Client: The target is the molybdopterin synthase sulfur carrier subunit from Nitrososphaerota: MKVTVKAFATLRNVFNGRAIVELNLPEGASLEDLIKRLEERFGFEIRSPKSGELDPTIKILINGREAIYLDGLKTRLKDGDVIAFIPPVGGG

My starting binder is: PLTEEERQVAEIILEILEDDGDREEVETVFEIFARQNADNPRLVRFTRFLKRVFKTGGPETLKRALKRMLSQ

Predicted structure:
């Protein structure tokens, strides 16, 4: 299956300056599988090295909906899904 | 002039819109930024302003406004 990944602002540097990347994944792949592929291929680091859990300051949208309101990292992806990584704003 | 946080918001929204931004995606991002910065009233007001421009003038109007703001 093929998915579209978008990265914005400072996260885009990981994709060699590209805002949008298409990736092929096995059927039934999860968001976690996508993140592992991005880490391997691009050095994209969004998980806590301590726990392996999703960095809470980076928000992930699947087709415009936050993954945290779906199944988080276990959310299963479908052919044609659009995954957006939204960096934190502010920080006080 | 924009604060650094306001510039960050403007840049991200503009990138989404230039990518033929899904209305749902843009709306969700406005909600995320407001939630993340609830203790920064200036940034929340800025985010609401952009959302109002988007709702009244559509994506093209908001894109033009953002480009002008960021070029300053």
């Amino acid at each position: 299956m093929k998915v579209t990944v978008k990265a914005f602002a400072t996260l885009r540097n990981v994709f060699n300056g590209r805002a949008i990347v298409e990736l092929n994944l096995p059927e039934g792949a999860s968001l976690e599988d996508l993140i592992k592929r991005l880490e391997e291929r691009f050095g994209f680091e969004i998980r806590s090295p301590k726990s392996g859990e999703l960095d809470p300051t980076i928000k992930i949208l699947i087709n415009g909906r936050e993954a945290i309101y779906l199944d988080g990292l276990k959310t299963r992806l479908k052919d044609g899904d659009v995954i957006a990584f939204i960096p934190p704003v502010g920080g006080g | 002039p924009l604060t650094e946080e306001e510039r960050q918001v403007a840049e991200i929204i503009l990138e989404i819109l230039e990518d033929d931004g899904d209305r749902e995606e843009v709306e969700t991002v406005f909600e995320i930024f407001a939630r993340q910065n609830a203790d920064n009233p200036r940034l929340v007001r800025f985010t609401r302003f952009l959302k109002r421009v988007f709702k009244t003038g559509g994506p093209e109007t908001l894109k033009r406004a953002l480009k002008r703001m960021l070029s300053q």

What is the site like?

Consultant: Two binder helices cover a hydrophobic patch around the target's F8, L61 and I86, extending to V89 in its tail. Charged K6, R12, K59 and E66 border it. All structures and outcomes here are computed, with no experimental confirmation.

Client: Assume D19S and E24L are introduced. Is binding predicted to drop?

Consultant: No, it's predicted to rise. Position 19, in helix 1, keeps touching target I20, and serine adds a hydrogen bond to target K6. In helix 2, leucine lies against target G64 as glutamate did, perhaps more comfortably without a charge. Either could help. This becomes the parent, the design we build on.

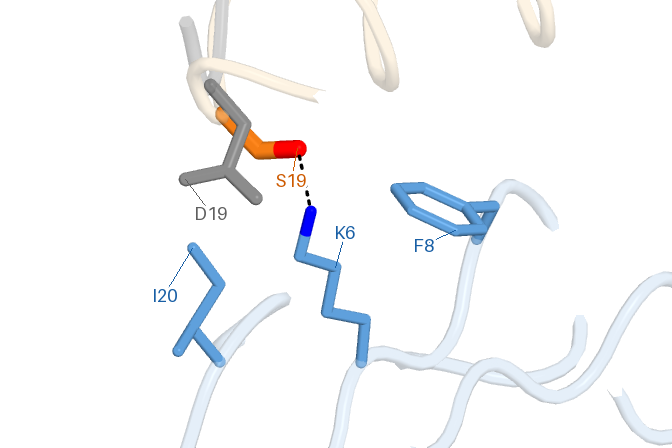
D19S beside target K6, F8 and I20, with the old side chain gray, the new orange and target residues blue. In every panel, a dashed line is a polar contact in that particular model; only those that persist from model to model count as bonds in the text.

Client: Is predicted binding lost with E15K, D20Y and F33L?

Consultant: Yes, it declines sharply, leaving no reliable pose. E15 pairs with target R12, which lysine would probably repel. F33 covers target I86 and V89, where leucine offers less surface, while loop residue D20 only grazes target K6.

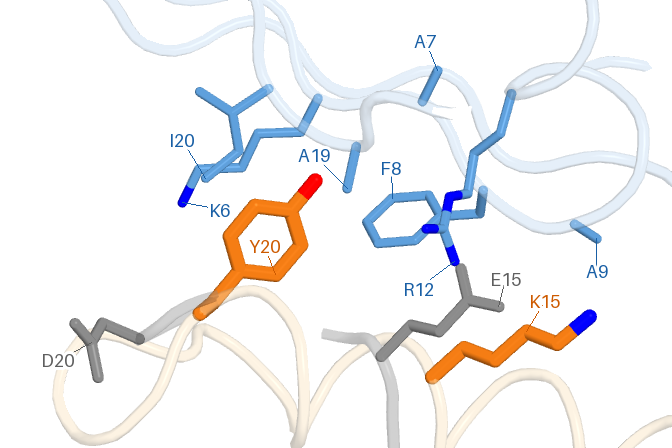
E15K and D20Y near target K6, F8, A9 and R12.

Client: Is L24Y with R35F a predicted gain or loss?

Consultant: Seemingly a loss. Tyrosine scarcely reaches target G64, where leucine rested. Phenylalanine gives up R35's salt bridge to target E66 without finding a steady partner, so that bridge may be worth arginine's closeness to the target's positive K59.

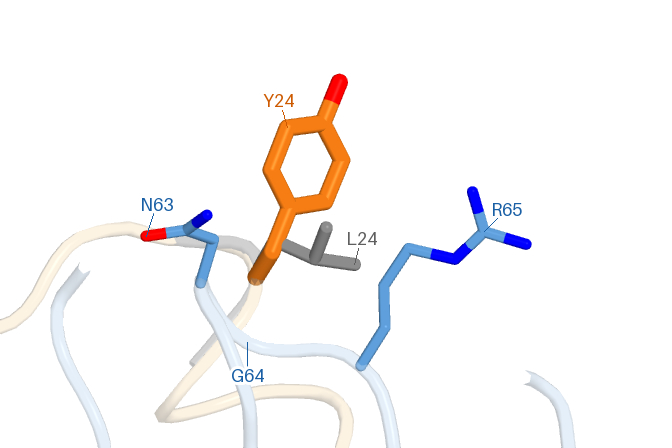
L24Y near target N63, G64 and R65.

Client: Is G21E with N37V predicted to outperform the parent?

Consultant: No, it underperforms. Valine's side chain cannot make N37's hydrogen bond to the backbone of target V89, and glutamate loses loop residue G21's faint contact with target K6. Binder S19's bond to K6 also goes.

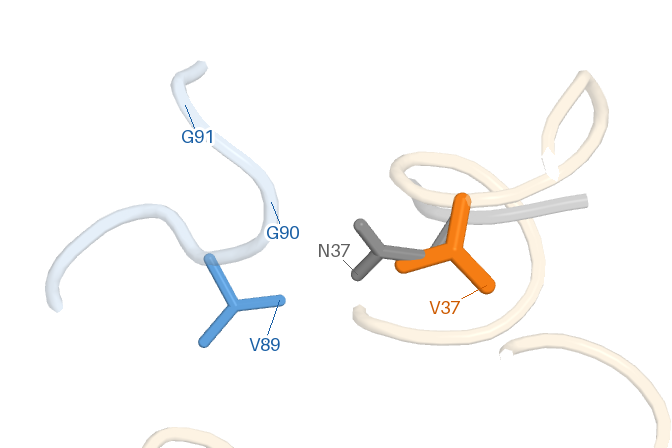
N37V beside target V89, G90 and G91.

Client: Any predicted binding penalty from I12Q and E15V?

Consultant: Yes, a heavy one, with no dependable pose. Glutamine puts a polar group where I12 meets target A9 and P87. Valine cannot reproduce E15's salt bridge to target R12 or its bond to the A9 backbone. Either could be responsible.

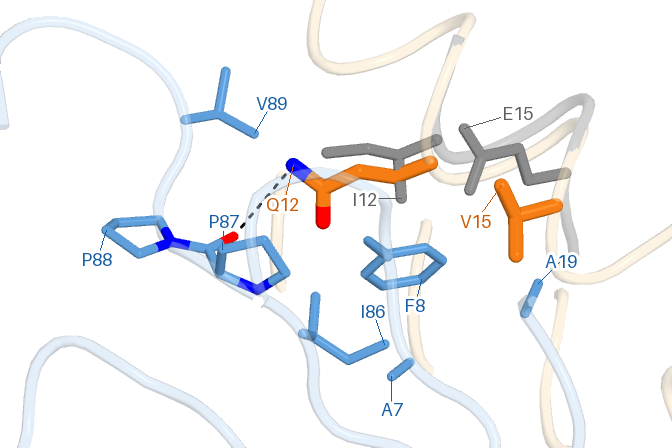
I12Q and E15V near target F8, I86, P87 and V89.

Client: Suppose Q8Y, I16T and G21V go in. Is binding predicted to drop?

Consultant: Yes, steeply; the binder finds no convincing placement. Q8 rests on target V89 and bonds to the G90 backbone, a fit tyrosine may not match. Threonine makes the contact with target F8 more polar, and valine might strain the binder's loop.

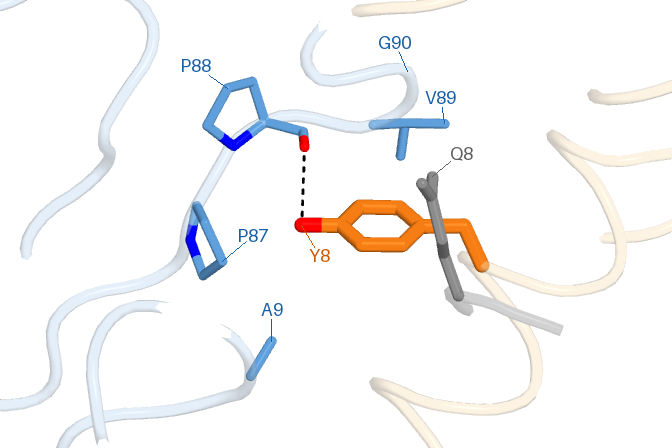
Q8Y near target P88, V89 and G90.

Client: Is modelled binding lost with L24I and V29I?

Consultant: Yes, it declines. I24 still meets target G64, and I29 adds target L61 to valine's contact with I86. But binder S19 loses its bond to target K6, so the extra bulk may shift the fit.

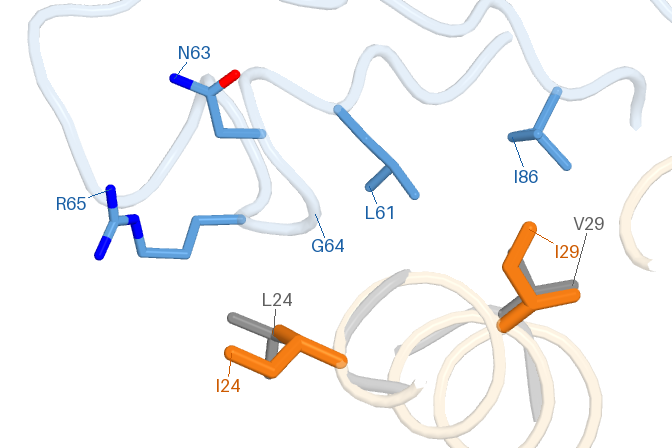
L24I and V29I near target L61, G64 and I86.

Client: Do S19F, G21Q and N37K make a predicted gain or loss?

Consultant: Seemingly a loss. Phenylalanine trades serine's contacts with target K6 and I20 for target A19, and Q21 has no steady partner. Lysine preserves the bond to the target's V89 backbone. Binder D20 gains a salt bridge to K6, apparently without making up the difference.

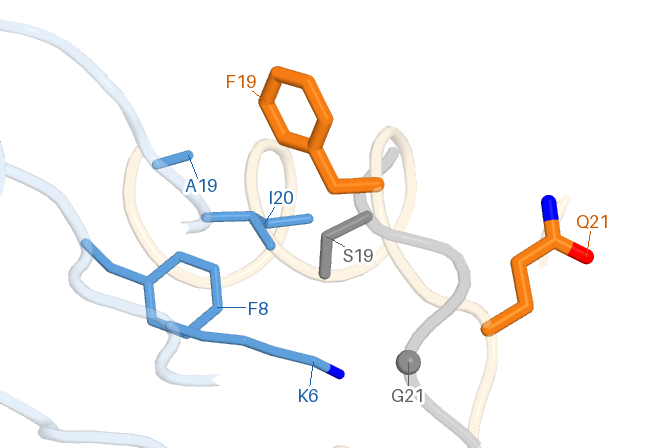
S19F and G21Q near target K6, F8, A19 and I20.

Client: Should E15G with T28Y be expected to beat the parent?

Consultant: No, it falls far short, and the pose becomes uncertain. Glycine removes E15's side chain and may loosen helix 1. T28, in helix 2, sits on target L61 and bonds to the G64 backbone, where tyrosine may be too large.

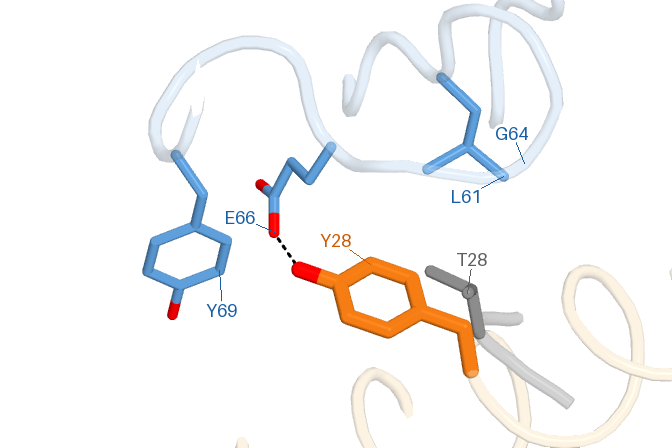
T28Y near target L61, G64, E66 and Y69.

Client: Any predicted penalty from I16V and A34I?

Consultant: None; it's a bonus, and this becomes the parent. Valine keeps the contact with target F8, while position 34 has no steady contact either way. Binder S19 gains contact with F8 and a backbone hydrogen bond to target K6, so the smaller valine may let helix 1 settle closer.

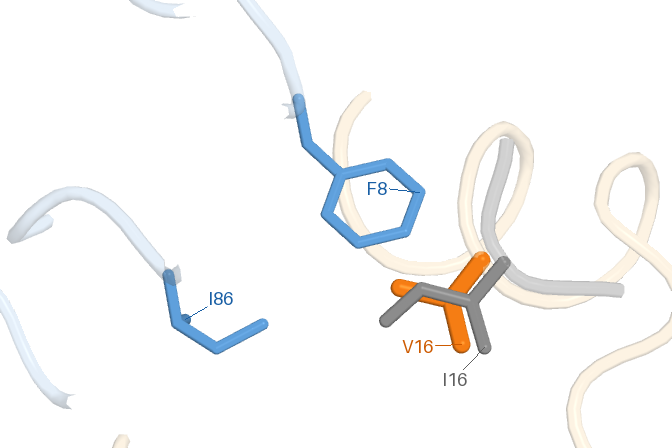
I16V beside target F8 and I86.

Client: Assume E25D and R35N. Is binding predicted to drop?

Consultant: Yes, greatly. In helix 2, the shorter aspartate still touches target G64 but loses the salt bridge to K6, and asparagine loses the one to target E66. Binder L24 and V29 also leave their usual partners, suggesting a displaced helix.

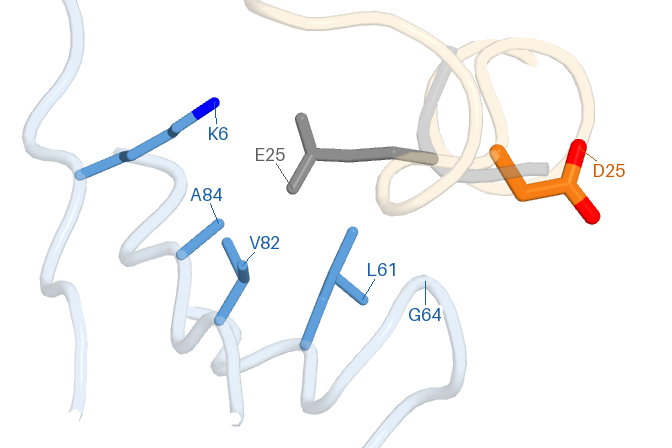
E25D near target K6, L61 and G64.

Client: Is predicted binding lost with T28N and Q36E?

Consultant: No, it's roughly preserved. Asparagine keeps the bond to target G64 but leaves L61, which binder I32 now touches. Glutamate turns a glancing contact with target K59 into a salt bridge. These may offset each other, and the parent stays.

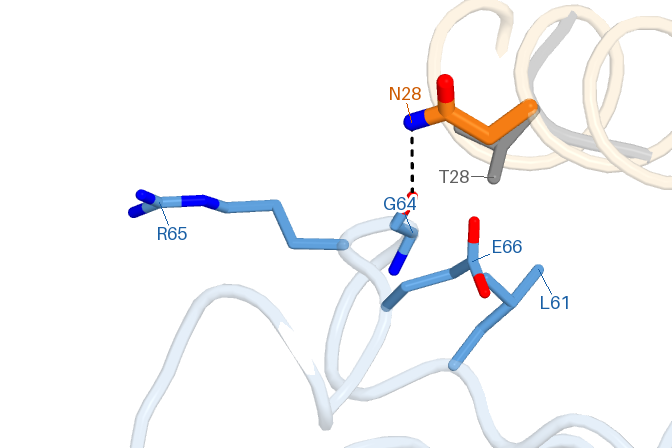
T28N near target L61, G64 and E66.

Client: Are V16S, F33Y and Q36M a predicted gain or loss?

Consultant: Seemingly a wash, so the parent stays. Serine still touches target F8. Tyrosine keeps target I86 and V89 and adds a bond to the P87 backbone, while methionine settles against target K59 and P88. Against that, binder S19 loses its backbone bond to K6 and its contact with F8.

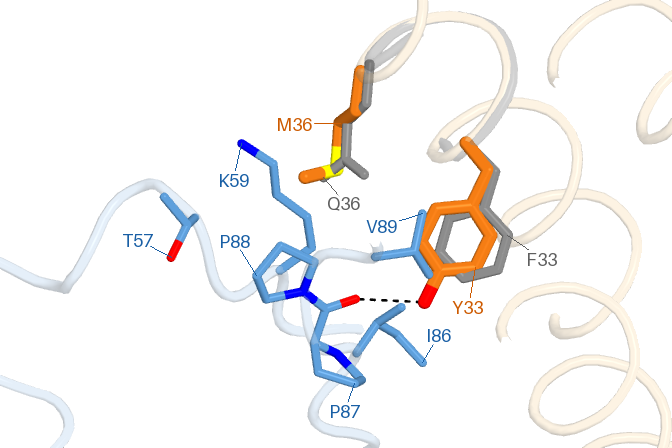
F33Y and Q36M near target K59, I86, P87, P88 and V89.

Client: Is the design with E4R, I13M and G21A predicted to outperform the parent?

Consultant: Yes, it does, and takes its place. Positions 4 and 13, in helix 1, have no steady target contact before or after, and alanine grazes target K6 as glycine did. Binder Q36 gains a bond to the target's V89 backbone, but the changed residues' own contacts don't explain the result.

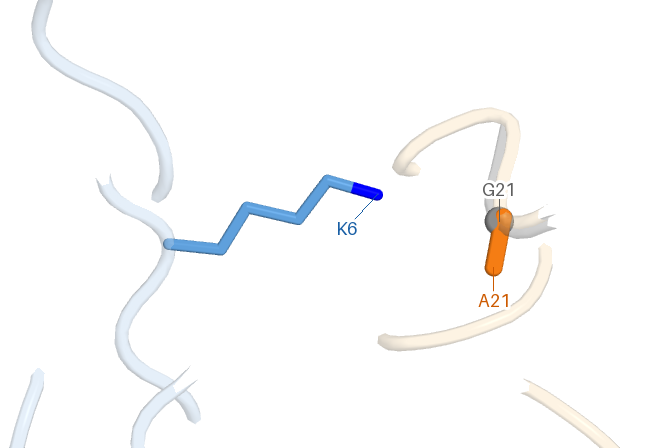
G21A near target K6.

Client: Any predicted penalty from S19A and T28I?

Consultant: Yes, a large one. Both remove a hydroxyl. Alanine keeps the backbone bond to target K6 but loses the side-chain one; isoleucine stays on target L61 but cannot bond to G64. Hydrophobic contact seems a poor substitute for these bonds.

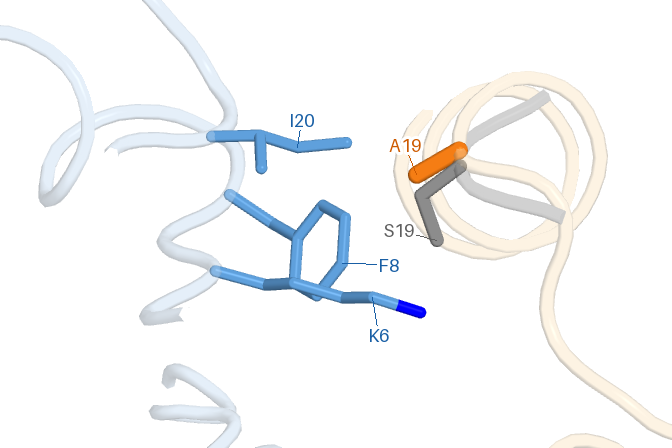
S19A beside target K6, F8 and I20.

Client: Suppose I12H and V16I are introduced. Is binding predicted to drop?

Consultant: Yes, markedly. Histidine leaves target A9 for P87 and V89, and binder Q8 loses its hold on V89 and G90. Isoleucine touches target F8 as valine does. Since earlier parents carried I16, histidine is the likelier cause.

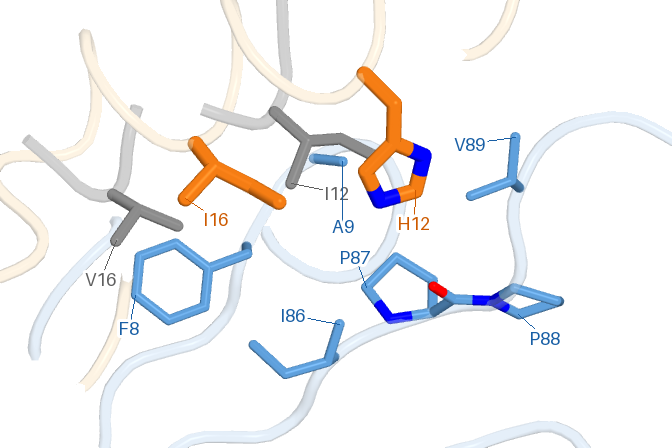
I12H and V16I near target F8, A9, P87 and V89.

Client: Is modelled binding lost with E25N and T28N?

Consultant: Yes, it declines severely. N25 loses the salt bridge to target K6, and N28 keeps target G64 but leaves L61. Binder R23 forms new hydrogen bonds while S19 loosens from K6. T28N was tolerated alongside Q36E, which points toward E25N without isolating it.

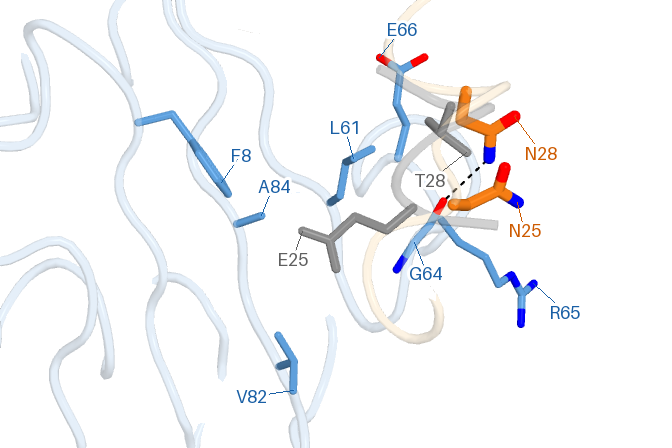
E25N and T28N near target F8, L61, G64 and E66.

Client: Which design is best overall?

Consultant: The one carrying E4R, I13M, I16V, D19S, G21A, E24L and A34I. It is predicted to bind far better than the start, with a confidently modelled interface: PLTREERQVAEIMLEVLESDADRLEVETVFEIFIRQNADNPRLVRFTRFLKRVFKTGGPETLKRALKRMLSQ

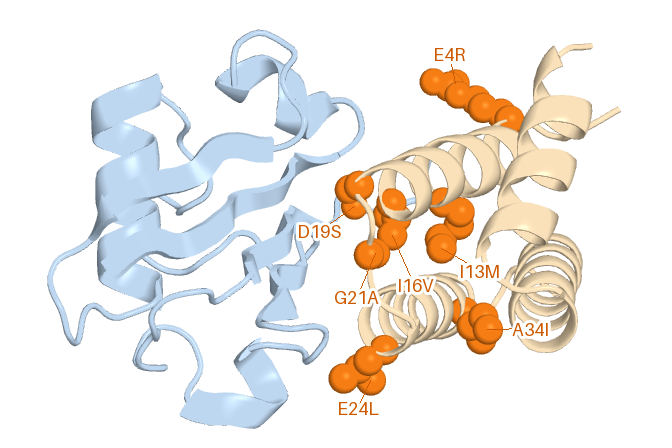
The final complex, target pale blue and binder pale orange, with side chains that differ from the start as orange spheres.

Client: What does this target want from a binder?

Consultant: The changes came in groups, so single preferences are inferred. The predictions favor glutamates at binder positions 15 and 25, pairing with target R12 and K6, and arginine at 35 for target E66. They favor compact hydrogen-bond donors at 19 and 28, facing target K6 and G64, and glutamine at 8 for the target's tail.

For packing, they favor binder I12 on target A9, V16 on F8, L24 on G64, V29 on I86, and an aromatic ring at 33 over I86 and V89. They argue against removing the salt bridges, putting polar residues at 12, or placing bulky rings at 8, 19, 24 or 28.